# Reading an antibody interface with ribonuclease HII

The target is ribonuclease HII from Bacillota: MTFTAYEKDYRKKGSKLIAGIDEVGRGSLFGDVLSCAIIMKEDSNIEGVNDSKKLTAKKRKELYNKILEDSIAVGIGRADAKTIDKLNIKMATHLSMVRAIENLRDSQGNLVVPDLVLIDAENIETTIFQHSIIKGDENCYSIACASIIAKVYRDSLCDKWATIYPGYGIEKHKGYGTKFHREALKAYGPSPMHRKSFMNNLKKW

The starting antibody Fv, with VH and VL each numbered sequentially: VH: QITLKESGPTLVKPTQTLTLTCTVSGFSLTRRTVNWIRQPPGKALEWLGVIDPFGLTFYNAAFMSRLTITKDNSKNQVVLTMNNMDPVDTATYYCARDLGYVPGSPFEYWGQGTLVTVSS VL: DIQMTQSPSSLSASVGDRVTITCKASQDIDDDLAWYQQKPGKAPKLLIYDAKNRATGVPDRFSGSGYGTDFTFTISSLQPEDIATYFCQQYDTVESTFGQGTKLEIK

A model of the two together, with the target as the first chain:
């Protein structure tokens, strides 16, 4: 089985604009959940994309550049901590995916509407045909590409957020609940960008 | 052909706000990252800030309170706004496109630059 | 912030000479260092990135080396058109910083 089998099979069935979608930051205590939607060129097959979890930050940035260069369209969708608290993390994640699809633009800045979306383990509210793929970042090339874009972009956001809210270690742990992050929360309390709905679980720890 | 061109006033009075526009051609602002850099006469280059394809901005900490970088993708324009200008802000202002796609890379293409003089 | 200390501040050399310029970073920046050429009245031109890689269209006489804090830029055989100011840039952080420059003149 090739890593591009889903895309190839759907192209044989007549799909032309196939977007892969994945999210990052769902488990973070801090900041946005973020999704990427991406449409790769038909002949795209960038080496090393399928090992995204084992990549160094430098290698991930190299792949990020190659993926964008080899893409037809890319879109980012975000849902902030306030939205996560109002909806819940599952619905906020779905909203970020819908926003990523709505924001798909080609290299000229023109809006691109996919005719099919391949999504990592979620079903979202959309009129576009969708296929949910279990472990999509491991089994689907377009989803793996989206995963890398989302990860690198959210890490850049964390670097910016760390300058606005210093002292929590956001630049290192990306908002996840490490020992350092929990100790900073005890010392300083939550910032405006902390997900207050997640804080109830911290009281039990 | 990739080009960047800075435009705006060449003379600004102290305390006024500077607005410079970088007009780009040969690439899309939805795909590439653009920086603002300045060079005071006879001095080193100073990086001011960056805007990425998705509108994420970073600013030099020394100027952060006075800087805003925005863009209009459809007009191929990146705009620098710098408040409360002072004679020490006299410099040639450049816009430049990153070699890479993520902020924090060297600058491959530069505009010609525009000299901005701040004086009474 | 990361300070870049460049030496020498000025240099005179003859056509055909080997020219060496150095940059020292105040902290480890891996290989996240670029070298630029700037001629009077002109915008900078990228010559070297990631310490050792020549940018597109840059002649072979220009080279760079280094890792960590100590970096070297070399012109193997100086040409008349190489009269310029040369400077380094670190980009290990998004807040980039530049060396003060080395003014290169022909004897």
């Amino acid at each position: 089985m090739t890593f591009t089998a889903y895309e190839k099979d759907y192209r044989k069935k007549g799909s032309k604009l196939i977007a892969g979608i994945d999210e990052v930051g769902r488990g973070s205590l801090f900041g946005d959940v973020l999704s990427c939607a991406i449409i790769m060129k038909e002949d795209s097959n960038i080496e090393g994309v399928n090992d995204s979890k084992k990549l160094t930050a430098k290698k991930r940035k190299e792949l990020y550049n190659k993926i964008l260069e080899d893409s037809i369209a890319v879109g980012i969708g975000r849902a902030d901590a306030k939205t996560i608290d109002k909806l819940n993390i599952k619905m906020a994640t779905h909203l970020s995916m819908v926003r990523a699809i709505e924001n798909l633009r080609d290299s000229q800045g023109n809006l691109v509407v996919p005719d099919l979306v391949l999504i990592d383990a979620e079903n979202i509210e959309t009129t576009i045909f969708q296929h949910s793929i279990i472990k999509g970042d491991e089994n689907c090339y377009s989803i793996a590409c989206a995963s890398i874009i989302a990860k690198v972009y959210r890490d850049s956001l964390c670097d910016k957020w760390a300058t606005i809210y210093p002292g929590y270690g956001i630049e290192k742990h990306k908002g996840y609940g490490t020992k350092f992050h929990r100790e900073a929360l005890k010392a300083y309390g939550p910032s405006p960008m902390h997900r207050k709905s997640f804080m109830n679980n911290l009281k039990k720890w | 052909q990739i080009t960047l061109k800075e435009s705006g006033p060449t003379l600004v009075k102290p305390t006024q706000t500077l607005t410079l526009t970088c007009t780009v051609s040969g690439f899309s602002l939805t795909r590439r990252t653009v920086n603002w850099i300045r060079q005071p006469p006879g001095k080193a280059l100073e990086w001011l800030g960056v805007i990425d394809p998705f509108g994420l901005t970073f600013y030099n900490a020394a100027f952060m309170s006075r800087l805003t970088i925005t863009k209009d993708n459809s007009k191929n324009q990146v705009v620098l706004t710098m408040n409360n200008m002072d004679p020490v802000d006299t410099a040639t202002y450049y816009c430049a496109r990153d070699l890479g796609y993520v902020p924090g890379s060297p600058f491959e293409y530069w505009g010609q630059g525009t000299l901005v003089t701040v004086s009474s | 912030d990361i300070q870049m200390t460049q030496s020498p501040s000025s240099l005179s050399a003859s056509v055909g000479d080997r020219v060496t310029i150095t940059c020292k970073a105040s902290q480890d920046i891996d290989d996240d260092l670029a070298w630029y050429q700037q001629k009077p009245g002109k915008a900078p031109k990228l010559l070297i990135y990631d310490a050792k890689n020549r940018a597109t269209g840059v002649p072979d006489r220009f080279s760079g080396s280094g890792y960590g804090t100590d970096f070297t830029f070399t012109i193997s055989s100086l040409q008349p058109e190489d009269i310029a100011t040369y400077f380094c840039q670190q980009y290990d952080t998004v807040e980039s910083t530049f060396g003060q420059g080395t003014k290169l003149e022909i004897k």

All structures and outcomes here are computed predictions, and none has been confirmed by experiment.

## CDR-H1 and CDR-H2

Q: What happens when VH T30R in CDR-H1 is combined with VH D52L in CDR-H2?

A: The result is a large predicted loss. In the starting design, our baseline, VH T30 hydrogen-bonds to the backbone of target D106 and rests against G109, while VH D52 grazes target Y153. The variant cannot be placed reliably on the target. Arginine may crowd a snug site, or leucine may remove a useful polar group, but the effects cannot be separated.

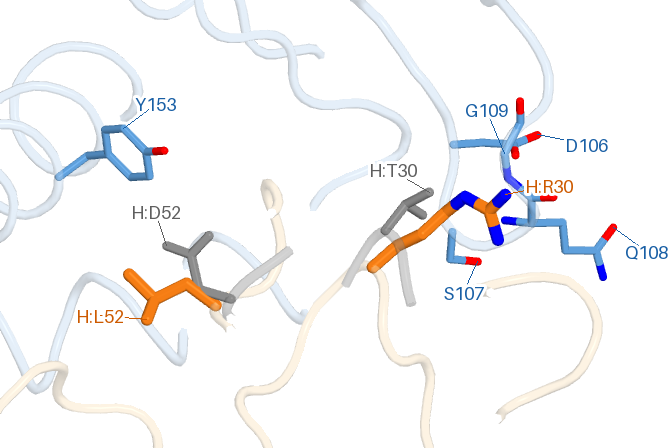
VH T30R and D52L with target D106, S107, Q108, G109 and Y153, showing old side chains in gray, new ones in orange and target residues in blue. Each close-up shows one of several predicted models, with close polar atoms joined by dashes; the text counts only contacts that most of the models share.

Q: How does the pair VH D52M and F54W fare?

A: It scores far below the baseline. VH F54 normally lies against target V74, I76 and Y153, a largely hydrophobic patch suited to a phenyl ring. The variant has no dependable binding arrangement. Tryptophan may be too large, although losing VH D52 could matter as much.

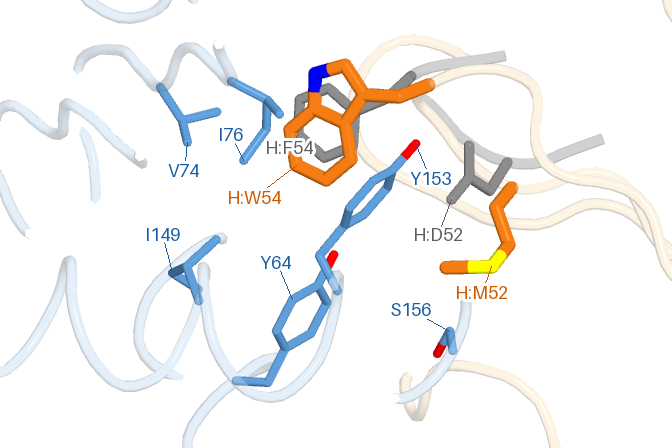
VH F54W and D52M beside target Y64, V74, I76, I149, Y153 and S156.

Q: What about VH F58L, farther along CDR-H2?

A: This is a predicted gain, and the variant becomes the baseline. Phenylalanine touches target S156, D159 and K160, whereas leucine keeps only K160. Elsewhere, VH Y101 gains a hydrogen bond to target E69 and VH V102 meets target K61, while VH T30 loses its bond to target D106. The smaller side chain may let the antibody settle in a way that favors CDR-H3.

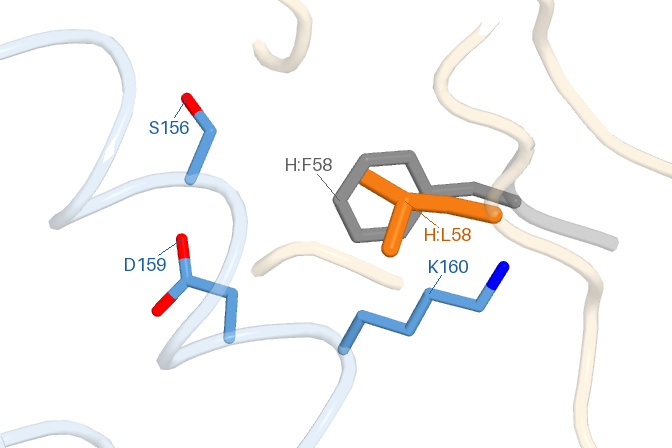
VH F58L with target S156, D159 and K160.

## CDR-H2, CDR-H3 and CDR-L3

Q: Suppose VH F54T accompanies VH Y101E in CDR-H3. What follows?

A: The variant is predicted to bind far worse. In the baseline, VH F54 covers the hydrophobic patch, and VH Y101 lies along target Y64, N65, L68 and E69. With both rings gone, the placement becomes uncertain. Lost nonpolar contact is a plausible cause, and the glutamate may also repel target E69.

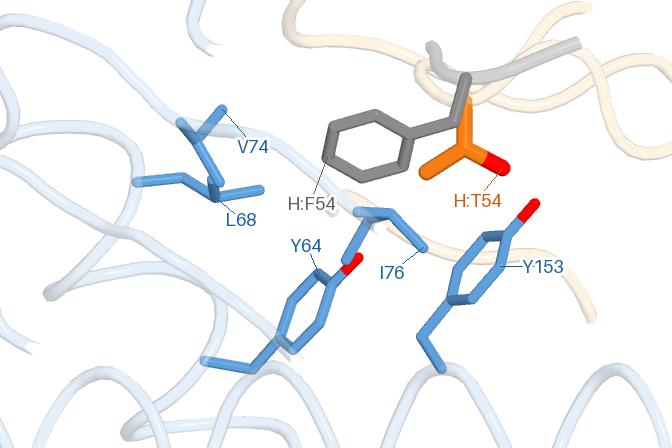
VH F54T, laid onto the earlier design's pose, with target Y64, L68, V74, I76 and Y153.

Q: What comes of VH L58F together with VL D92Y in CDR-L3?

A: The pair is predicted to be severely damaging. VH L58 touches target K160, VL D92 has no consistent partner, and the variant finds no reliable fit. Because the starting design forms an interface with VH F58, suspicion falls on VL D92Y for the additional harm, though the contacts do not explain it.

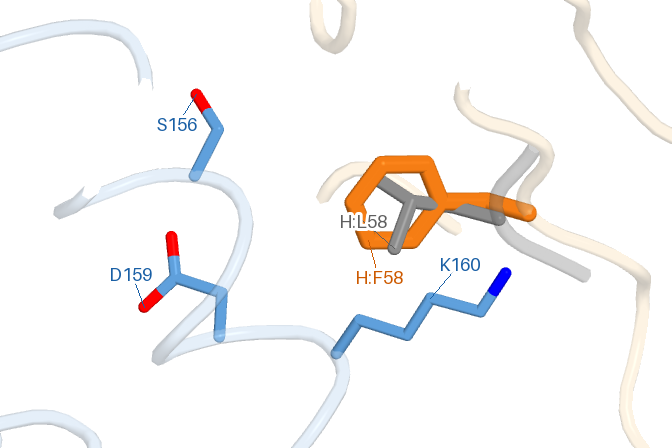
VH L58F near target S156, D159 and K160.

Q: How does VH T57I in CDR-H2 compare with the baseline?

A: The modelled interaction gets weaker. Threonine hydrogen-bonds to target K160 through both backbone and side chain. Isoleucine, lacking a hydroxyl, keeps only the backbone bond, which probably contributes to the loss. VH Y101 also loses its bond to target E69, and a new bond from the VH F54 backbone to target Y153 does not compensate.

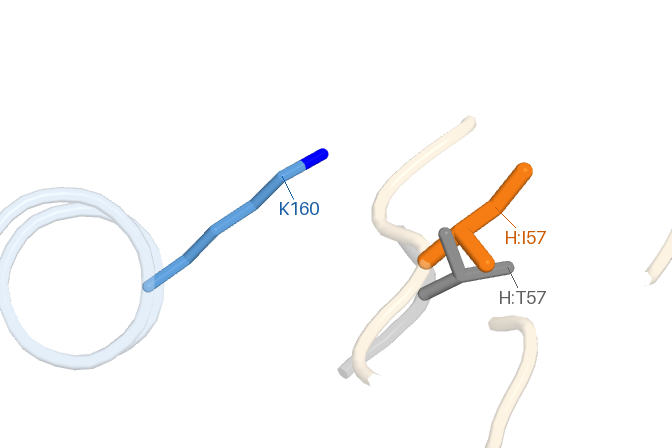
VH T57I beside target K160.

Q: What does VH G100S do in CDR-H3?

A: It is predicted to be tolerated, scoring about level with the baseline, and is not kept. Glycine only brushes target N65, while serine hydrogen-bonds to it. The new bond may simply replace bonds that both groups would otherwise make with water.

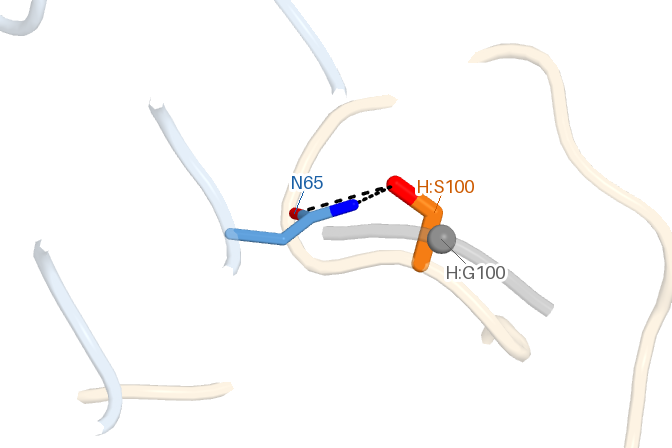
VH G100S beside target N65.

Q: And if tyrosine enters both loops, as VH L58Y and V102Y?

A: Predicted binding is about the same, so the baseline stays. VH Y58 trades leucine's contact with target K160 for a hydrogen bond to the target S156 backbone. VH Y102 retains valine's contacts with target K61, Y64 and V152, and its backbone bonds to target N65. Meanwhile, VH S28 loses its bond to target S107. Both sites appear to have room for a ring, though opposing effects could be cancelling.

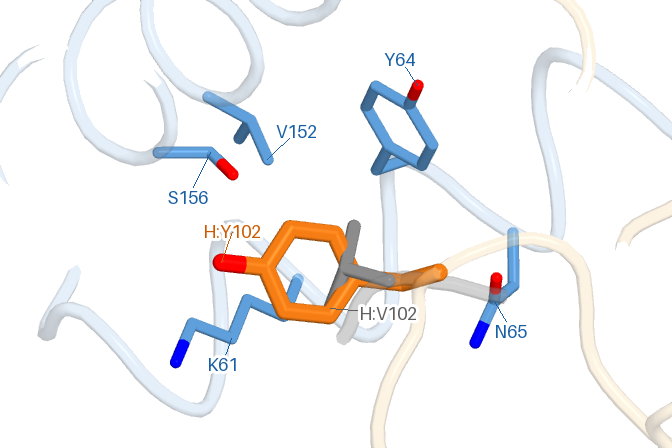
VH V102Y among target K61, Y64, N65, V152 and S156.

Q: What is the effect of VH F54D alone?

A: It brings a large predicted loss. The ring that covers target V74, I76 and Y153 gives way to a short, charged side chain, and no convincing complex emerges. This mutation isolates the position and suggests that the patch needs hydrophobic cover, since burying a carboxylate there would be costly.

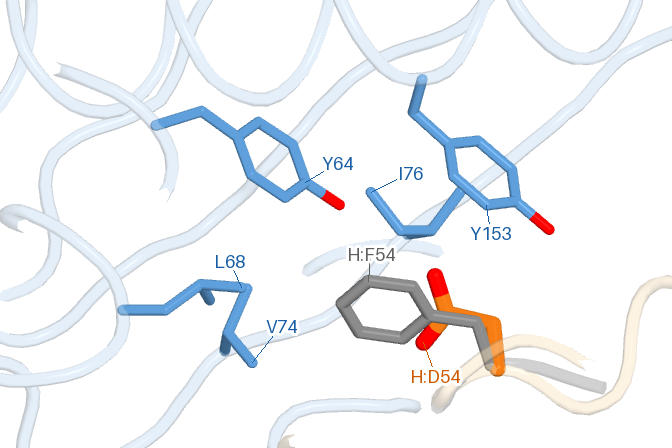
VH F54D, laid onto the earlier design's pose, with target Y64, L68, V74, I76 and Y153.

Q: Where does VH G100W leave the design?

A: The modelled interaction is essentially unchanged, and glycine stays. Tryptophan leans against target N65, which glycine scarcely reaches, and the VH V102 backbone gains a hydrogen bond to that same residue. Tolerance of both serine and tryptophan suggests open space here, where extra contact need not pay.

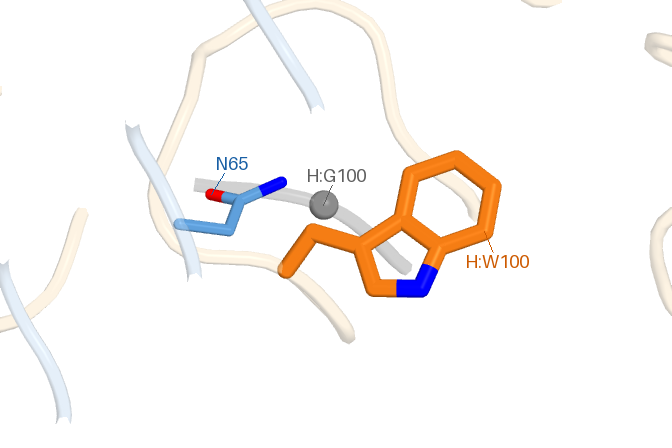
VH G100W next to target N65.

Q: Back in CDR-H2, how does VH L58D turn out?

A: It scores far below the baseline. Leucine rests against target K160, so one might expect aspartate to form a salt bridge, yet the variant has no trustworthy placement. The site may favor contact with lysine's hydrocarbon stem, and nearby target D159 may repel an acid. That would fit with leucine, phenylalanine and tyrosine each supporting a modelled interface.

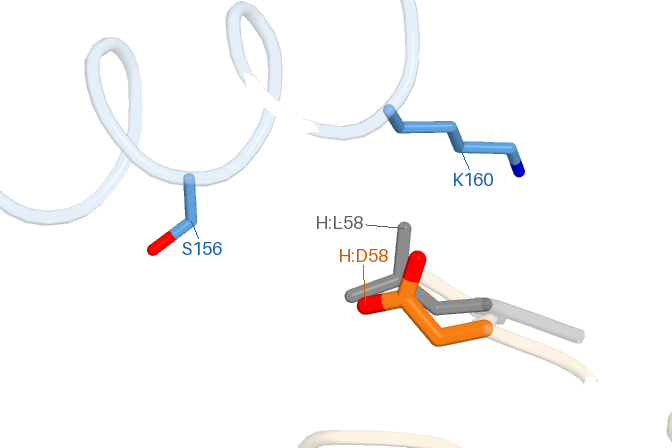
VH L58D with target S156 and K160.

Q: What if lysines are introduced through VH L56K and Y101K?

A: Predicted binding is far worse. In the baseline, VH L56 nestles among target Y153, S156, L157 and K160, while VH Y101 lies along the helix bearing target Y64 and L68. The variant's position on the target is unresolved. Charges probably suit these close contacts poorly, especially near target K160, but neither mutation is tested alone.

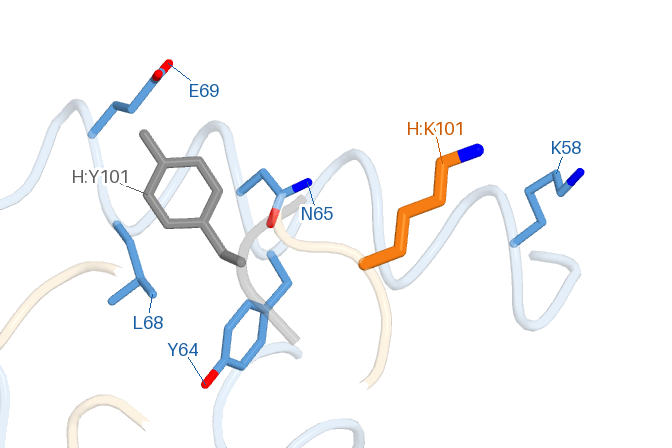
VH Y101K, laid onto the earlier design's pose, with target K58, Y64, N65, L68 and E69.

Q: How does the design respond to VH G100R and P103L, both in CDR-H3?

A: The pair gives a large predicted gain and joins VH F58L in the baseline. Where glycine only skims target N65, VH R100 bonds to it through the backbone and reaches target E62 to form a salt bridge. VH L103, like proline, hardly meets target K61 and S156.

Elsewhere, VH R32 gains a salt bridge to target E69, and VH R31 and P53 settle against target L68, while VH Y101 gives up contact with target N65 and L68. Matching positive charge to this helix's acids is a plausible explanation, but removing proline may also reshape the loop, so the credit belongs to the pair.

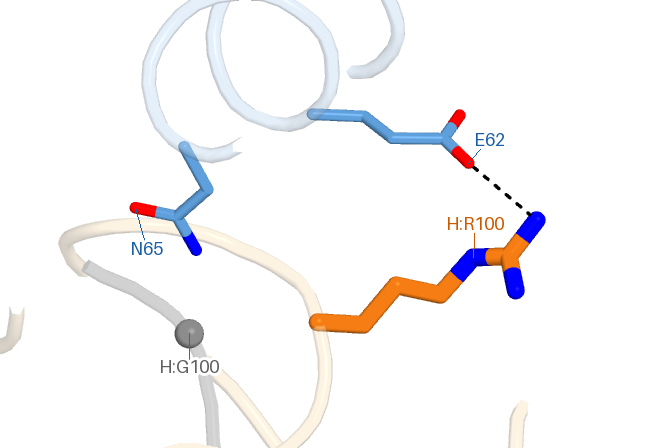
VH G100R with target E62 and N65.

Q: What do the neighboring CDR-H2 mutations VH P53Y and F54V produce?

A: The modelled interaction gets much weaker. In the baseline, VH P53 touches target L68, and VH F54 contacts target V74, I76, I149 and Y153. The variant cannot be positioned with confidence. Valine is hydrophobic but may be too short to span the patch, and replacing proline with tyrosine may distort the loop.

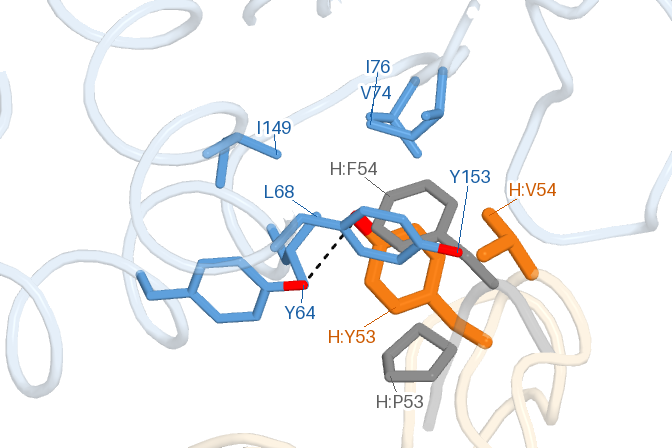
VH F54V and P53Y with target Y64, L68, V74, I76, I149 and Y153.

## The margins of the interface

Q: What happens with VL E95D, which shortens an acidic side chain in CDR-L3?

A: It is predicted to be highly damaging. Neither residue touches the target consistently, so the effect is probably indirect. VL D50 comes close to the like-charged target E62, VH D98 loses a hydrogen bond to target N65, and VH P53 and F54 lose contact with target L68 and I149, respectively. New contacts from VH R31 to target S71 and VH L56 to target K160 do not make up the difference.

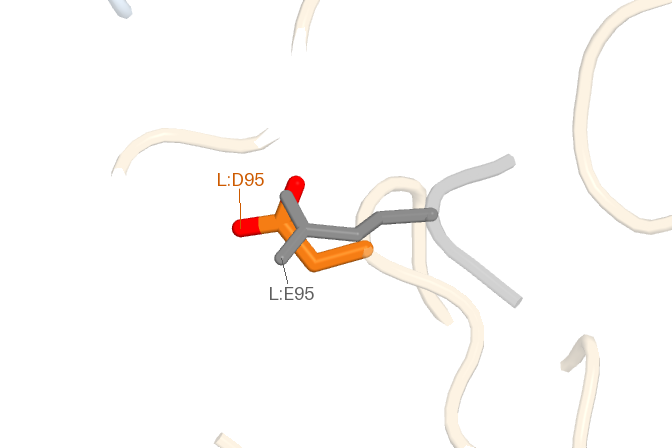
VL E95D, with no target residue close enough to be drawn.

Q: How about VH T33I in CDR-H1 with VH G104P in CDR-H3?

A: This variant is predicted to be advantageous and becomes the baseline. VH position 33 has no lasting target contact before or after, and VH P104 adds only a light touch on target K61. CDR-H1 rearranges: VH S28 and T30 trade hydrogen bonds to the target S107 backbone for contacts with target Q108 and G109. VH R31 gains a bond to the target S71 backbone but no longer leans on target L68. Proline may stiffen CDR-H3, or isoleucine may alter how the loops sit together.

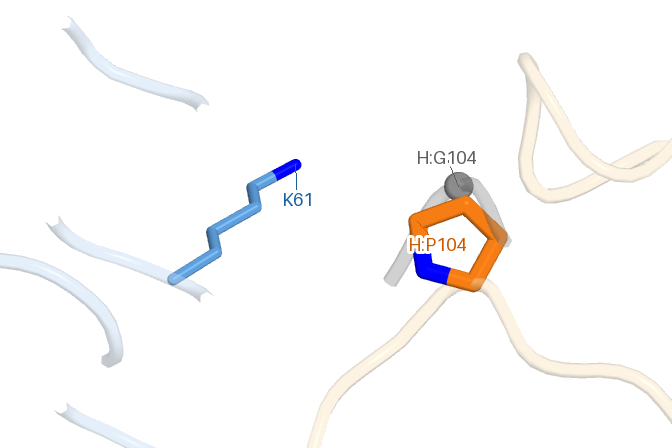
VH G104P near target K61.

Q: What results from VH L103G and P104S in CDR-H3?

A: The variant scores below the baseline and is not kept. Both positions lose their faint contact with target K61, and VH R31 loses its bond to the target S71 backbone. With so little direct contact at the mutated sites, greater loop flexibility is a possible cause.

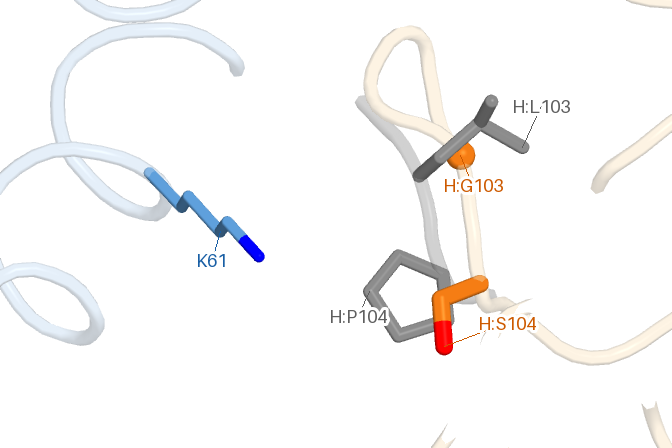
VH L103G and P104S near target K61.

## The whole interface

The best design carries VH T33I, F58L, G100R, P103L and G104P, and is predicted to bind far better than the start, with a confidently modelled interface.

Its sequence is: VH: QITLKESGPTLVKPTQTLTLTCTVSGFSLTRRIVNWIRQPPGKALEWLGVIDPFGLTLYNAAFMSRLTITKDNSKNQVVLTMNNMDPVDTATYYCARDLRYVLPSPFEYWGQGTLVTVSS VL: DIQMTQSPSSLSASVGDRVTITCKASQDIDDDLAWYQQKPGKAPKLLIYDAKNRATGVPDRFSGSGYGTDFTFTISSLQPEDIATYFCQQYDTVESTFGQGTKLEIK

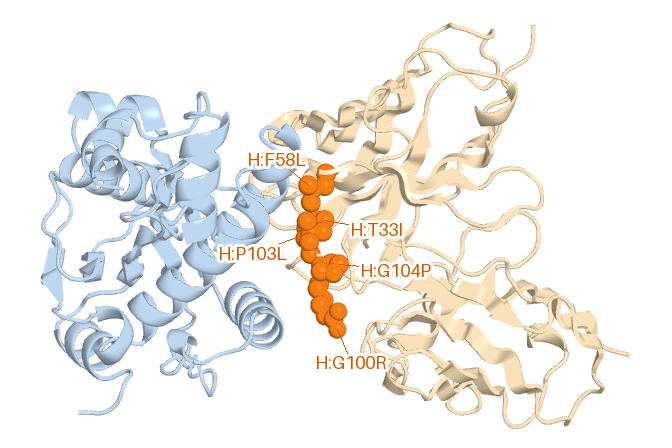
The whole final complex, with the target in pale blue, the binder in pale orange and the side chains that differ from the start as orange spheres.

In CDR-H2, the predictions favor a phenyl ring at VH 54 over target V74, I76 and Y153, with VH L56 alongside. Target K160 is best served by the hydroxyl of VH T57 and by leucine at VH 58. VH D52 hydrogen-bonds to target Y153 in the final model, though it and VH L56 are only ever mutated alongside other residues.

Along the target helix from K58 to E69, the favored CDR-H3 combines aromatic VH Y101 and nonpolar VH V102 with the VH R100 and L103 pair. In the final model, VH R100 rests against target N65 without the salt bridge to E62, so that bridge may be dispensable. VH R31 hydrogen-bonds to the target backbone at L68, S71 and I72, and the acidic VL D30 and D31 pair with target K58.

The predictions argue against acids at VH 54 or 58, and against the combinations that put charges at VH 56 or 101. They also favor care with residues that hardly reach the target: keep VL E95 and probably VL D92, retain VH I33 with P104, and avoid replacing VH L103 and P104 with small, flexible residues.